A glutamate, the middle one of three in a row, sat on a helix of the target, a carrier domain-containing protein from Actinomycetes. The binder was a nanobody, numbered here sequentially along its chain, as was the target. All structures and changes in binding below were computed, not measured.

Target: MKPDWNTVEIELLDNVFYAFDAEKVRASDDLPRDGMLDSLSIVAILESLIEATGQEEEAFDDAQATDFRNLGAIRELYERI

Starting nanobody: QVQLQESGGGLVQAGGSLRLSCAASGRTFDILNNGWFRQAPGKEREFVAAITIVRDRTKYVDSVKGRFTISRDNSKNTVYLEMNSLKPEDTAVYYCGANQSLSGDYMTPDSIDYWGQGTQVTVSS

Structure prediction before any mutation:
């Protein structure tokens, strides 16, 4: 069963963005520009989304780097899968 | 904007080895797949090898399997191509390329968003 976005967001803040103030992470419209996300963060986020959705990795094959630019973009990716 | 810069090309005798490097700078967040391509004079640019950021999946053109190894150092935003048992037919300009796709299955010249300027590899007999 697919958890609600709020559950997923908390897990991302705790497990991926743990080094940063959660309110700054939520407020950023461009996490990489703000120094809070890099390409390794994308791998960690993807693994969390795969576990949360129960999907295979291939379900995310159409995702692009820009789908991970901010929490809003990640939410949109999560909700369409 | 991403910039890619190749290095490590040169002249080598058949059977020799070279290591190419491709250093990425700028918005490296936009790079999820990296690949090496090569172009001999009068030929089209062809795929050589690719590596994805997710699970470091690798693919190779058949003619280089067992001789070339692609690898990535994420801490340096650098991709390498270790070339062993080089043959004269490997002579070409080698380009690194990158795209924003999560899957490496479409590493073709048409799918590349960012190209380096190329480095010459010449293998003498």
């Amino acid at each position: 069963m697919k958890p609600d976005w709020n559950t997923v967001e908390i897990e991302l803040l705790d497990n991926v963005f743990y080094a940063f103030d959660a309110e700054k992470v939520r407020a950023s419209d461009d996490l990489p520009r703000d120094g809070m996300l890099d390409s390794l963060s994308i791998v960690a986020i993807l693994e969390s989304l795969i576990e949360a959705t129960g999907q295979e990795e291939e379900a995310f094959d159409d995702a692009q780097a820009t789908d991970f630019r901010n929490l809003g973009a990640i939410r949109e990716l999560y909700e369409r899968i | 904007q991403v910039q890619l810069q190749e290095s490590g090309g040169g002249l080598v005798q058949a059977g020799g080895s070279l290591r190419l490097s491709c250093a990425a700078s700028g918005r490296t967040f936009d790079i999820l797949n990296n690949g090496w391509f090569r172009q001999a004079p009068g030929k089209e640019r062809e795929f050589v090898a690719a590596i994805t950021i997710v699970r470091d999946r690798t693919k190779y053109v058949d003619s280089v399997k067992g001789r070339f190894t692609i690898s990535r150092d994420n801490s340096k935003n650098t991709v390498y191509l270790e070339m062993n048992s080089l043959k004269p037919e490997d002579t070409a300009v080698y380009y690194c390329g990158a795209n924003q796709s999560l899957s490496g299955d479409y590493m073709t010249p048409d799918s590349i968003d960012y190209w380096g300027q190329g480095t010459q590899v010449t293998v003498s007999s």

Each mutant was built on the running best and compared with it. At first that was the starting nanobody, which had no reliable placement on the target, so its contacts were unknown.

## Mutant 1

The swaps Q100→N and S103→R shortened an amide and added a positive charge in CDR3. Assuming the binder acquired both, the complex was predicted to be less stable. No dependable pose emerged to explain why.

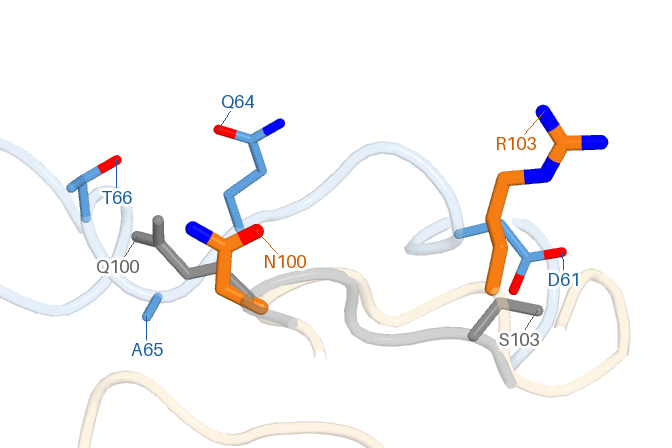
Q100→N and S103→R near target D61, Q64 and A65, with old side chains gray, new ones orange and target residues blue. Here and below, any dashes link polar atoms that lie close in one sampled model; the text follows the consensus of the predictions, so the two can differ.

## Mutant 2

L32→T in CDR1 and L102→P in CDR3 replaced leucines with a small polar residue and a rigid one. The predicted effect was weaker binding. The placement remained uncertain.

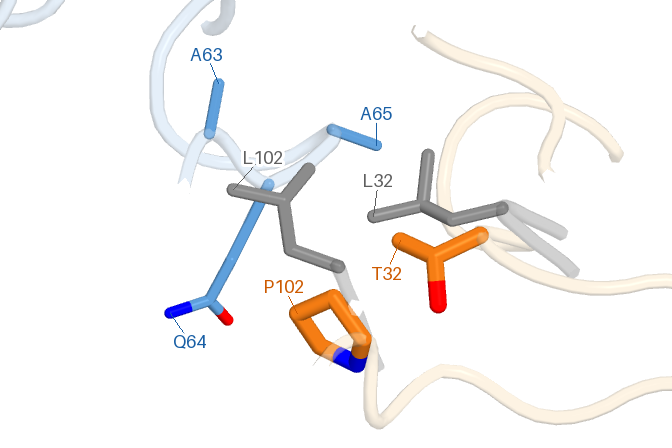
L102→P and L32→T near target A63, Q64 and A65, with the old binder laid onto the new pose.

## Mutant 3

V54→Y in CDR2 and Q100→Y in CDR3 introduced large aromatic rings. For predicted binding, the pair was harmful. Where the rings lay could not be established.

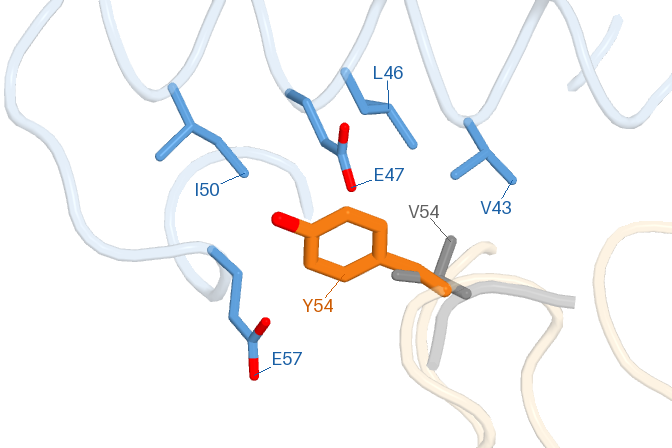
V54→Y near target V43, L46 and E57.

## Mutant 4

I53→V and R55→P changed CDR2, while Q100→N and L102→F changed CDR3. With these swaps, the complex was expected to be less stable. Without a settled pose, none could be singled out.

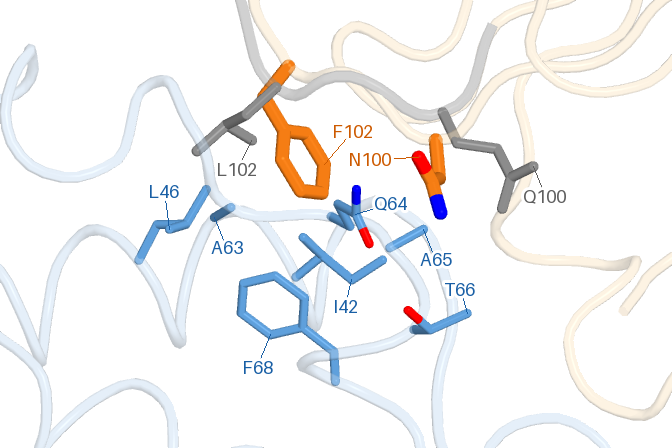
L102→F and Q100→N near target L46, A63 and A65.

## Mutant 5

I53→A trimmed a hydrophobic side chain in CDR2, and Q100→D put an acid in CDR3. The computed effect was that binding weakened, again with no trustworthy geometry.

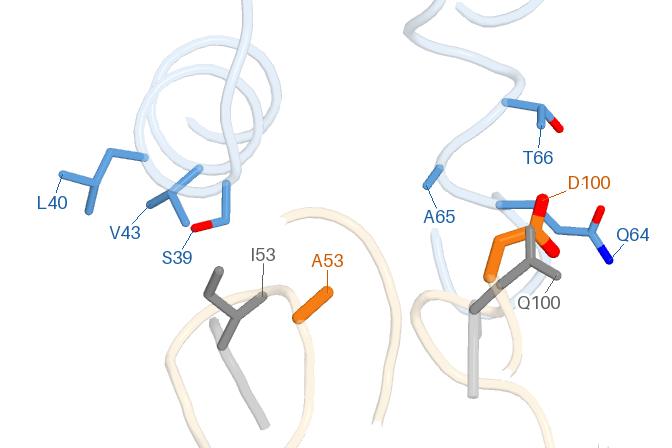
Q100→D and I53→A near target S39, V43 and A65.

## Mutant 6

In CDR1, R27→E reversed a charge and L32→E added another acid. For modelled binding, this was harmful. Repulsion from the acidic target was plausible, but no firm pose supported the idea.

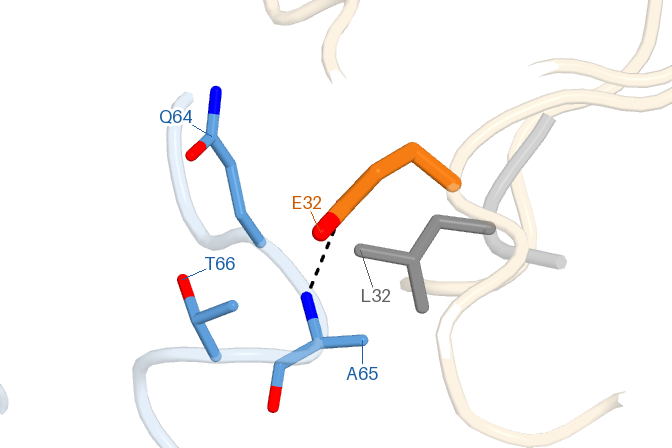
L32→E near target Q64, A65 and T66, with the old binder laid onto the new pose.

## Mutant 7

I31→T made CDR1 more polar, while S101→D and S103→L replaced serines in CDR3. Assuming these swaps, the computed complex was less stable. Its contacts stayed unresolved.

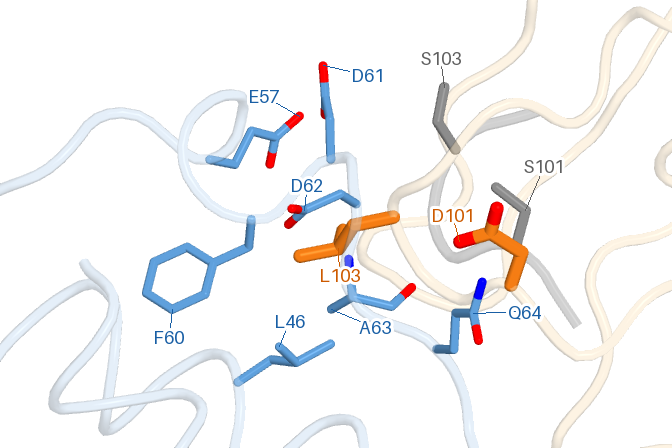
S103→L and S101→D near target F60, D61 and Q64.

## Mutant 8

I53→A and Q100→D returned, joined by T108→Y in CDR3. The expected effect was weaker binding. The added tyrosine neither rescued the pair nor settled the pose.

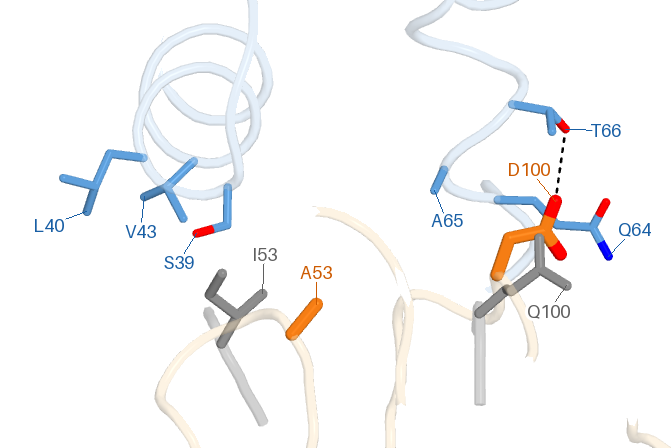
Q100→D and I53→A near target L40, V43 and Q64.

## Mutant 9

F29→M exchanged a CDR1 ring for a flexible chain, and L102→R put a charge in CDR3. For predicted binding, the swaps were harmful. No clear pose appeared, and the starting nanobody remained the running best.

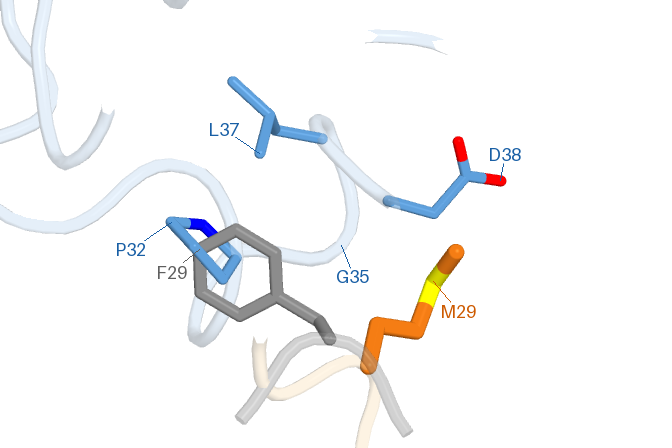
F29→M near target P32, L37 and D38, with the old binder laid onto the new pose.

## Mutant 10

F29→T placed a small polar residue in CDR1, and S103→D an acid in CDR3. With both, the complex was predicted to be far more stable, and this became the running best.

A credible pose now appeared. Binder T29 nestled against target P32, L37, D38 and I42, perhaps fitting where phenylalanine could not. Binder D103 lay against target D61 and made a backbone hydrogen bond with it, despite their like charges. Neither swap was tested alone.

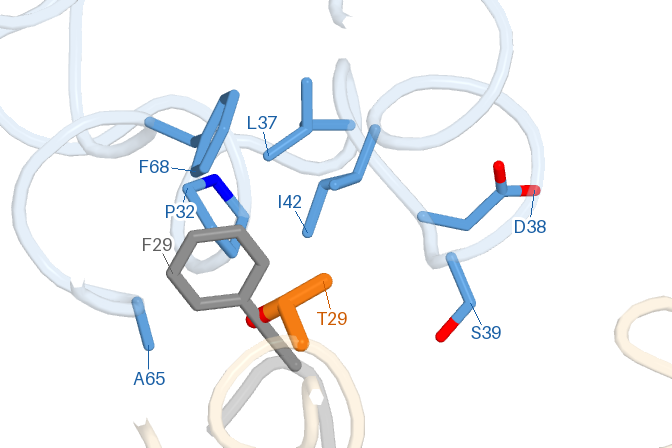
F29→T among target P32, L37, D38 and I42.

## Mutant 11

R27→P in CDR1 came with G104→A in CDR3. The arginine had formed a salt bridge with target D30 and leaned on target P32; the glycine had no lasting contact. The predicted effect was much weaker binding.

Neither new residue engaged the target. Losing the arginine's contacts probably mattered, though both swaps could also have distorted their loops.

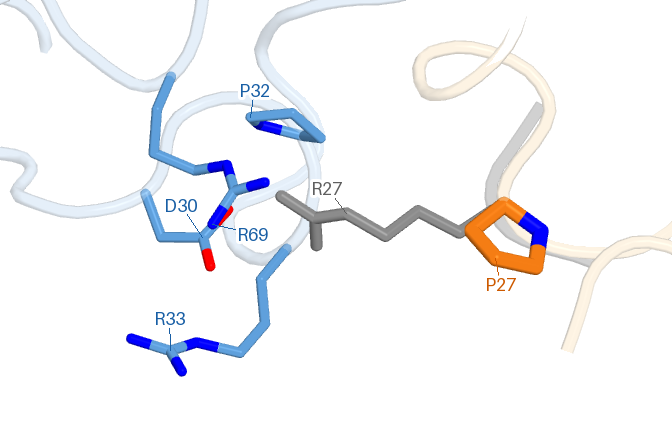
R27→P near target D30, P32 and R69.

## Mutant 12

R55→G in CDR2 accompanied Q100→P and S101→N in CDR3. The arginine had lain against target I50 and formed salt bridges with target E47 and E57. The glutamine had touched target A65 and bonded to its backbone, and the serine had hydrogen-bonded to target Q64. For predicted binding, the set was beneficial, and it was carried forward.

Binder P100 and N101 preserved those hydrogen bonds, while G55 lost touch with the target. Elsewhere, binder D30 gained a salt bridge with target R69, and binder L102 left target D61. Proline may have stiffened CDR3 helpfully, but the contacts alone did not explain the gain.

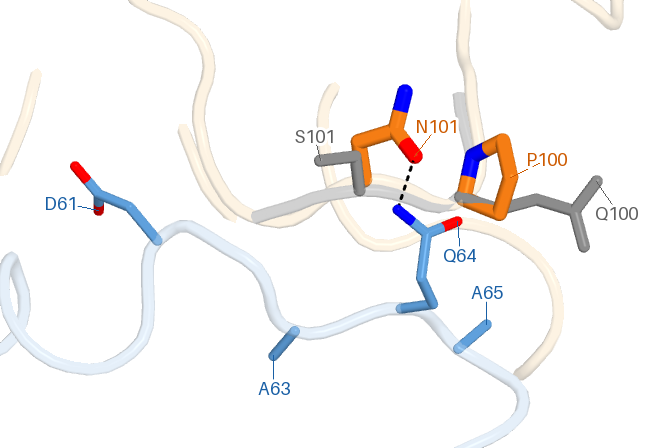
Q100→P and S101→N near target A63, Q64 and A65.

## Mutant 13

T52→I and R57→T both altered CDR2. Binder T52 had hydrogen-bonded to target E57, the middle glutamate of the three. Binder R57 had rested on that glutamate and formed salt bridges with target E58 and D61. Assuming both swaps, the modelled complex was less stable.

Neither replacement held a contact. Binder L102 gained target Q64 and F68, but binder T29 slipped off target L37 and I42, and the bridge to target R69 broke. Removing a positive charge from this acidic patch was a probable cause.

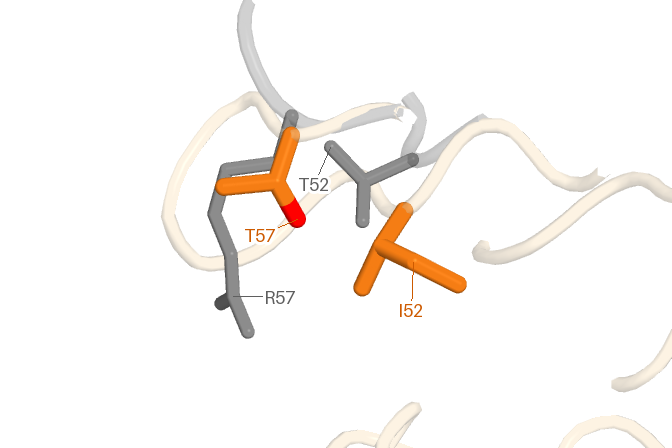
R57→T and T52→I, with the old binder laid onto the new pose and no target residue near enough to draw.

## Mutant 14

In CDR2, T52→G removed the side chain hydrogen-bonded to target E57, and V54→L lengthened one resting on the same glutamate. The predicted effect was stronger binding, and the mutant became the running best.

Binder L54 reached target V43 and L46 as well as E57. Binder G52 made no stable contact, and binder I53 left target S39. Leucine's extra hydrophobic reach, perhaps helped by glycine's flexibility, may have outweighed the lost hydrogen bond.

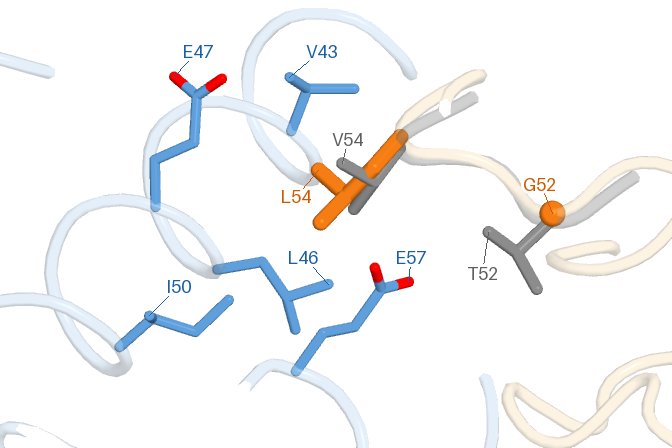
V54→L and T52→G near target V43, L46 and E57.

## Mutant 15

D56→R in CDR2 replaced an acid lying close to target E57, while S111→E changed a CDR3 residue with no regular partner. For predicted binding, the pair was inconsequential, and it was not kept.

Binder R56 formed a salt bridge with target E47, and binder E111 stayed free. Exposed salt bridges often barely repay the cost of displacing water, which may have applied here.

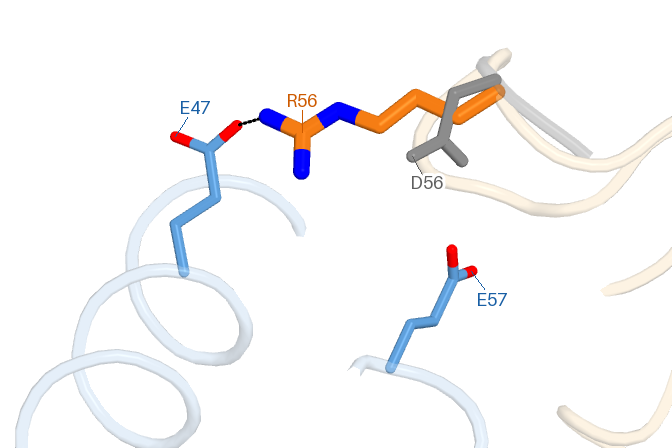
D56→R near target E47 and E57.

## Mutant 16

T29→V, L54→S and N101→D spanned all three CDRs. The threonine had sat against target P32, L37, D38 and I42, the leucine against target V43, L46 and E57, and the asparagine had bonded to target Q64. With these swaps, the complex was expected to be far less stable.

The pose became unreliable. Lost hydrophobic packing, a missing threonine hydroxyl or added negative charge could each have contributed.

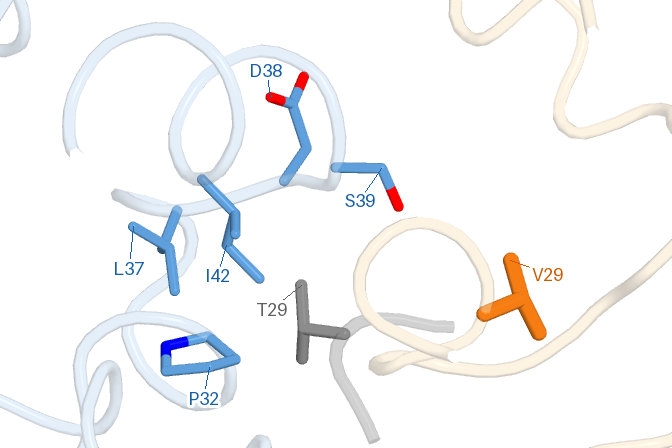
T29→V near target P32, L37 and I42, with the mutant laid onto the earlier pose.

## Mutant 17

T28→I in CDR1 came with P100→V and L102→M in CDR3. The threonine had only grazed target S39, and the proline had bonded to the backbone of target A65. The leucine had fitted against target L46, F60 and A63, with a backbone hydrogen bond to the last. The modelled effect was much weaker binding.

The nanobody sat differently. Its I28 met target I42, A65 and F68, its M102 moved to target L40 and V43, and its V100 had no partner. These new hydrophobic contacts apparently could not replace the earlier CDR3 arrangement.

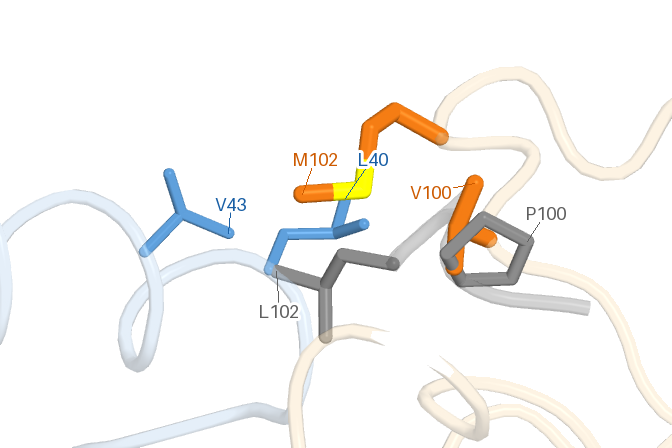
L102→M and P100→V with target L40 and V43, the old binder laid onto the new pose.

## Mutant 18

R27→N and T29→L changed the CDR1 residues that had engaged target D30 and the patch around target L37. I53→F and L54→H put rings in CDR2, where aliphatic chains had covered target I42, V43, L46 and E57. For computed binding, the set was very harmful.

No convincing placement survived. A lost salt bridge and crowding by larger side chains were both possible reasons.

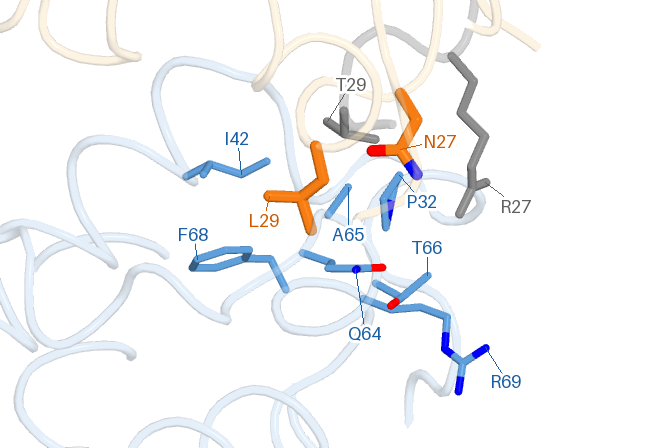
T29→L and R27→N near target P32, I42 and R69, with the mutant laid onto the earlier pose.

## Mutant 19

D56→R and S111→E returned, with N34→M in CDR1 and Y106→R in CDR3. Binder D56 had lain near the like charge of target E57, and the others had no persistent contacts. Assuming the binder acquired all four, the complex was predicted to be more stable, and they were kept.

Binder R56 again paired with target E47, and binder R106 just brushed target Q64, while M34 and E111 of the binder stayed off the target. Binder I53 lost target I42, and binder N74 lost target L40. Comparison with mutant 15 pointed to M34 or R106, perhaps through loop support or overall charge, since the contacts offered little explanation.

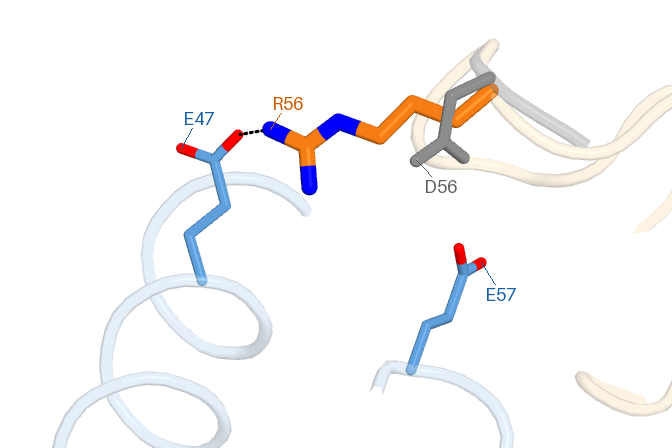
D56→R beside target E47 and E57.

## The resulting design

Mutant 19 was the overall best, predicted to bind far better than the start and with a confidently modelled interface. It carried F29→T, N34→M, T52→G, V54→L, R55→G, D56→R, Q100→P, S101→N, S103→D, Y106→R and S111→E.

Final nanobody: QVQLQESGGGLVQAGGSLRLSCAASGRTTDILNMGWFRQAPGKEREFVAAIGILGRRTKYVDSVKGRFTISRDNSKNTVYLEMNSLKPEDTAVYYCGANPNLDGDRMTPDEIDYWGQGTQVTVSS

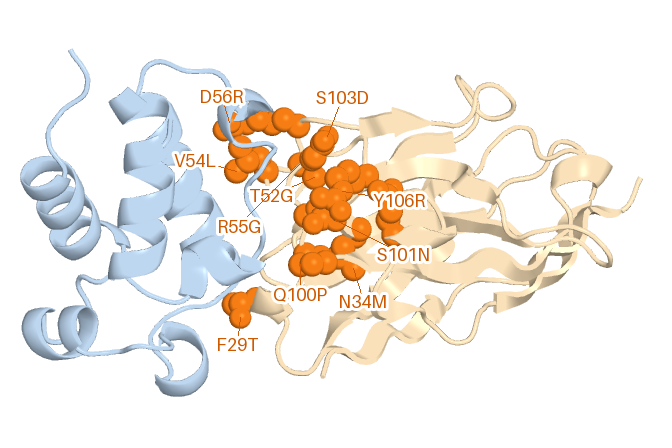
The whole final complex, with the target pale blue, the binder pale orange and side chains that differ from the start as orange spheres.

## What the target wanted

The predictions favored modest, nonaromatic side chains on the target's hydrophobic surface. Binder T29 sat by target P32, L37 and I42, binder L32 by target I42 and A65, binder I53 and L54 around target V43, and binder L102 against target L46 and F60. CDR3 added backbone hydrogen bonds from P100 and L102 to target A65 and A63, and a hydrogen bond from N101 to target Q64.

Around this core, the predictions favored complementary charge: binder R27 facing target D30, binder R57 facing target E58 and D61, and binder D30 facing target R69. Salt bridges from binder positions 55 and 56 seemed to matter less.

The predictions disfavored mutants that removed the binder's R27 or R57, replaced its T29 with valine or leucine, made position 54 polar, or disturbed P100 and L102. Because the swaps always came in groups, these preferences were firmer for the combinations than for any single residue.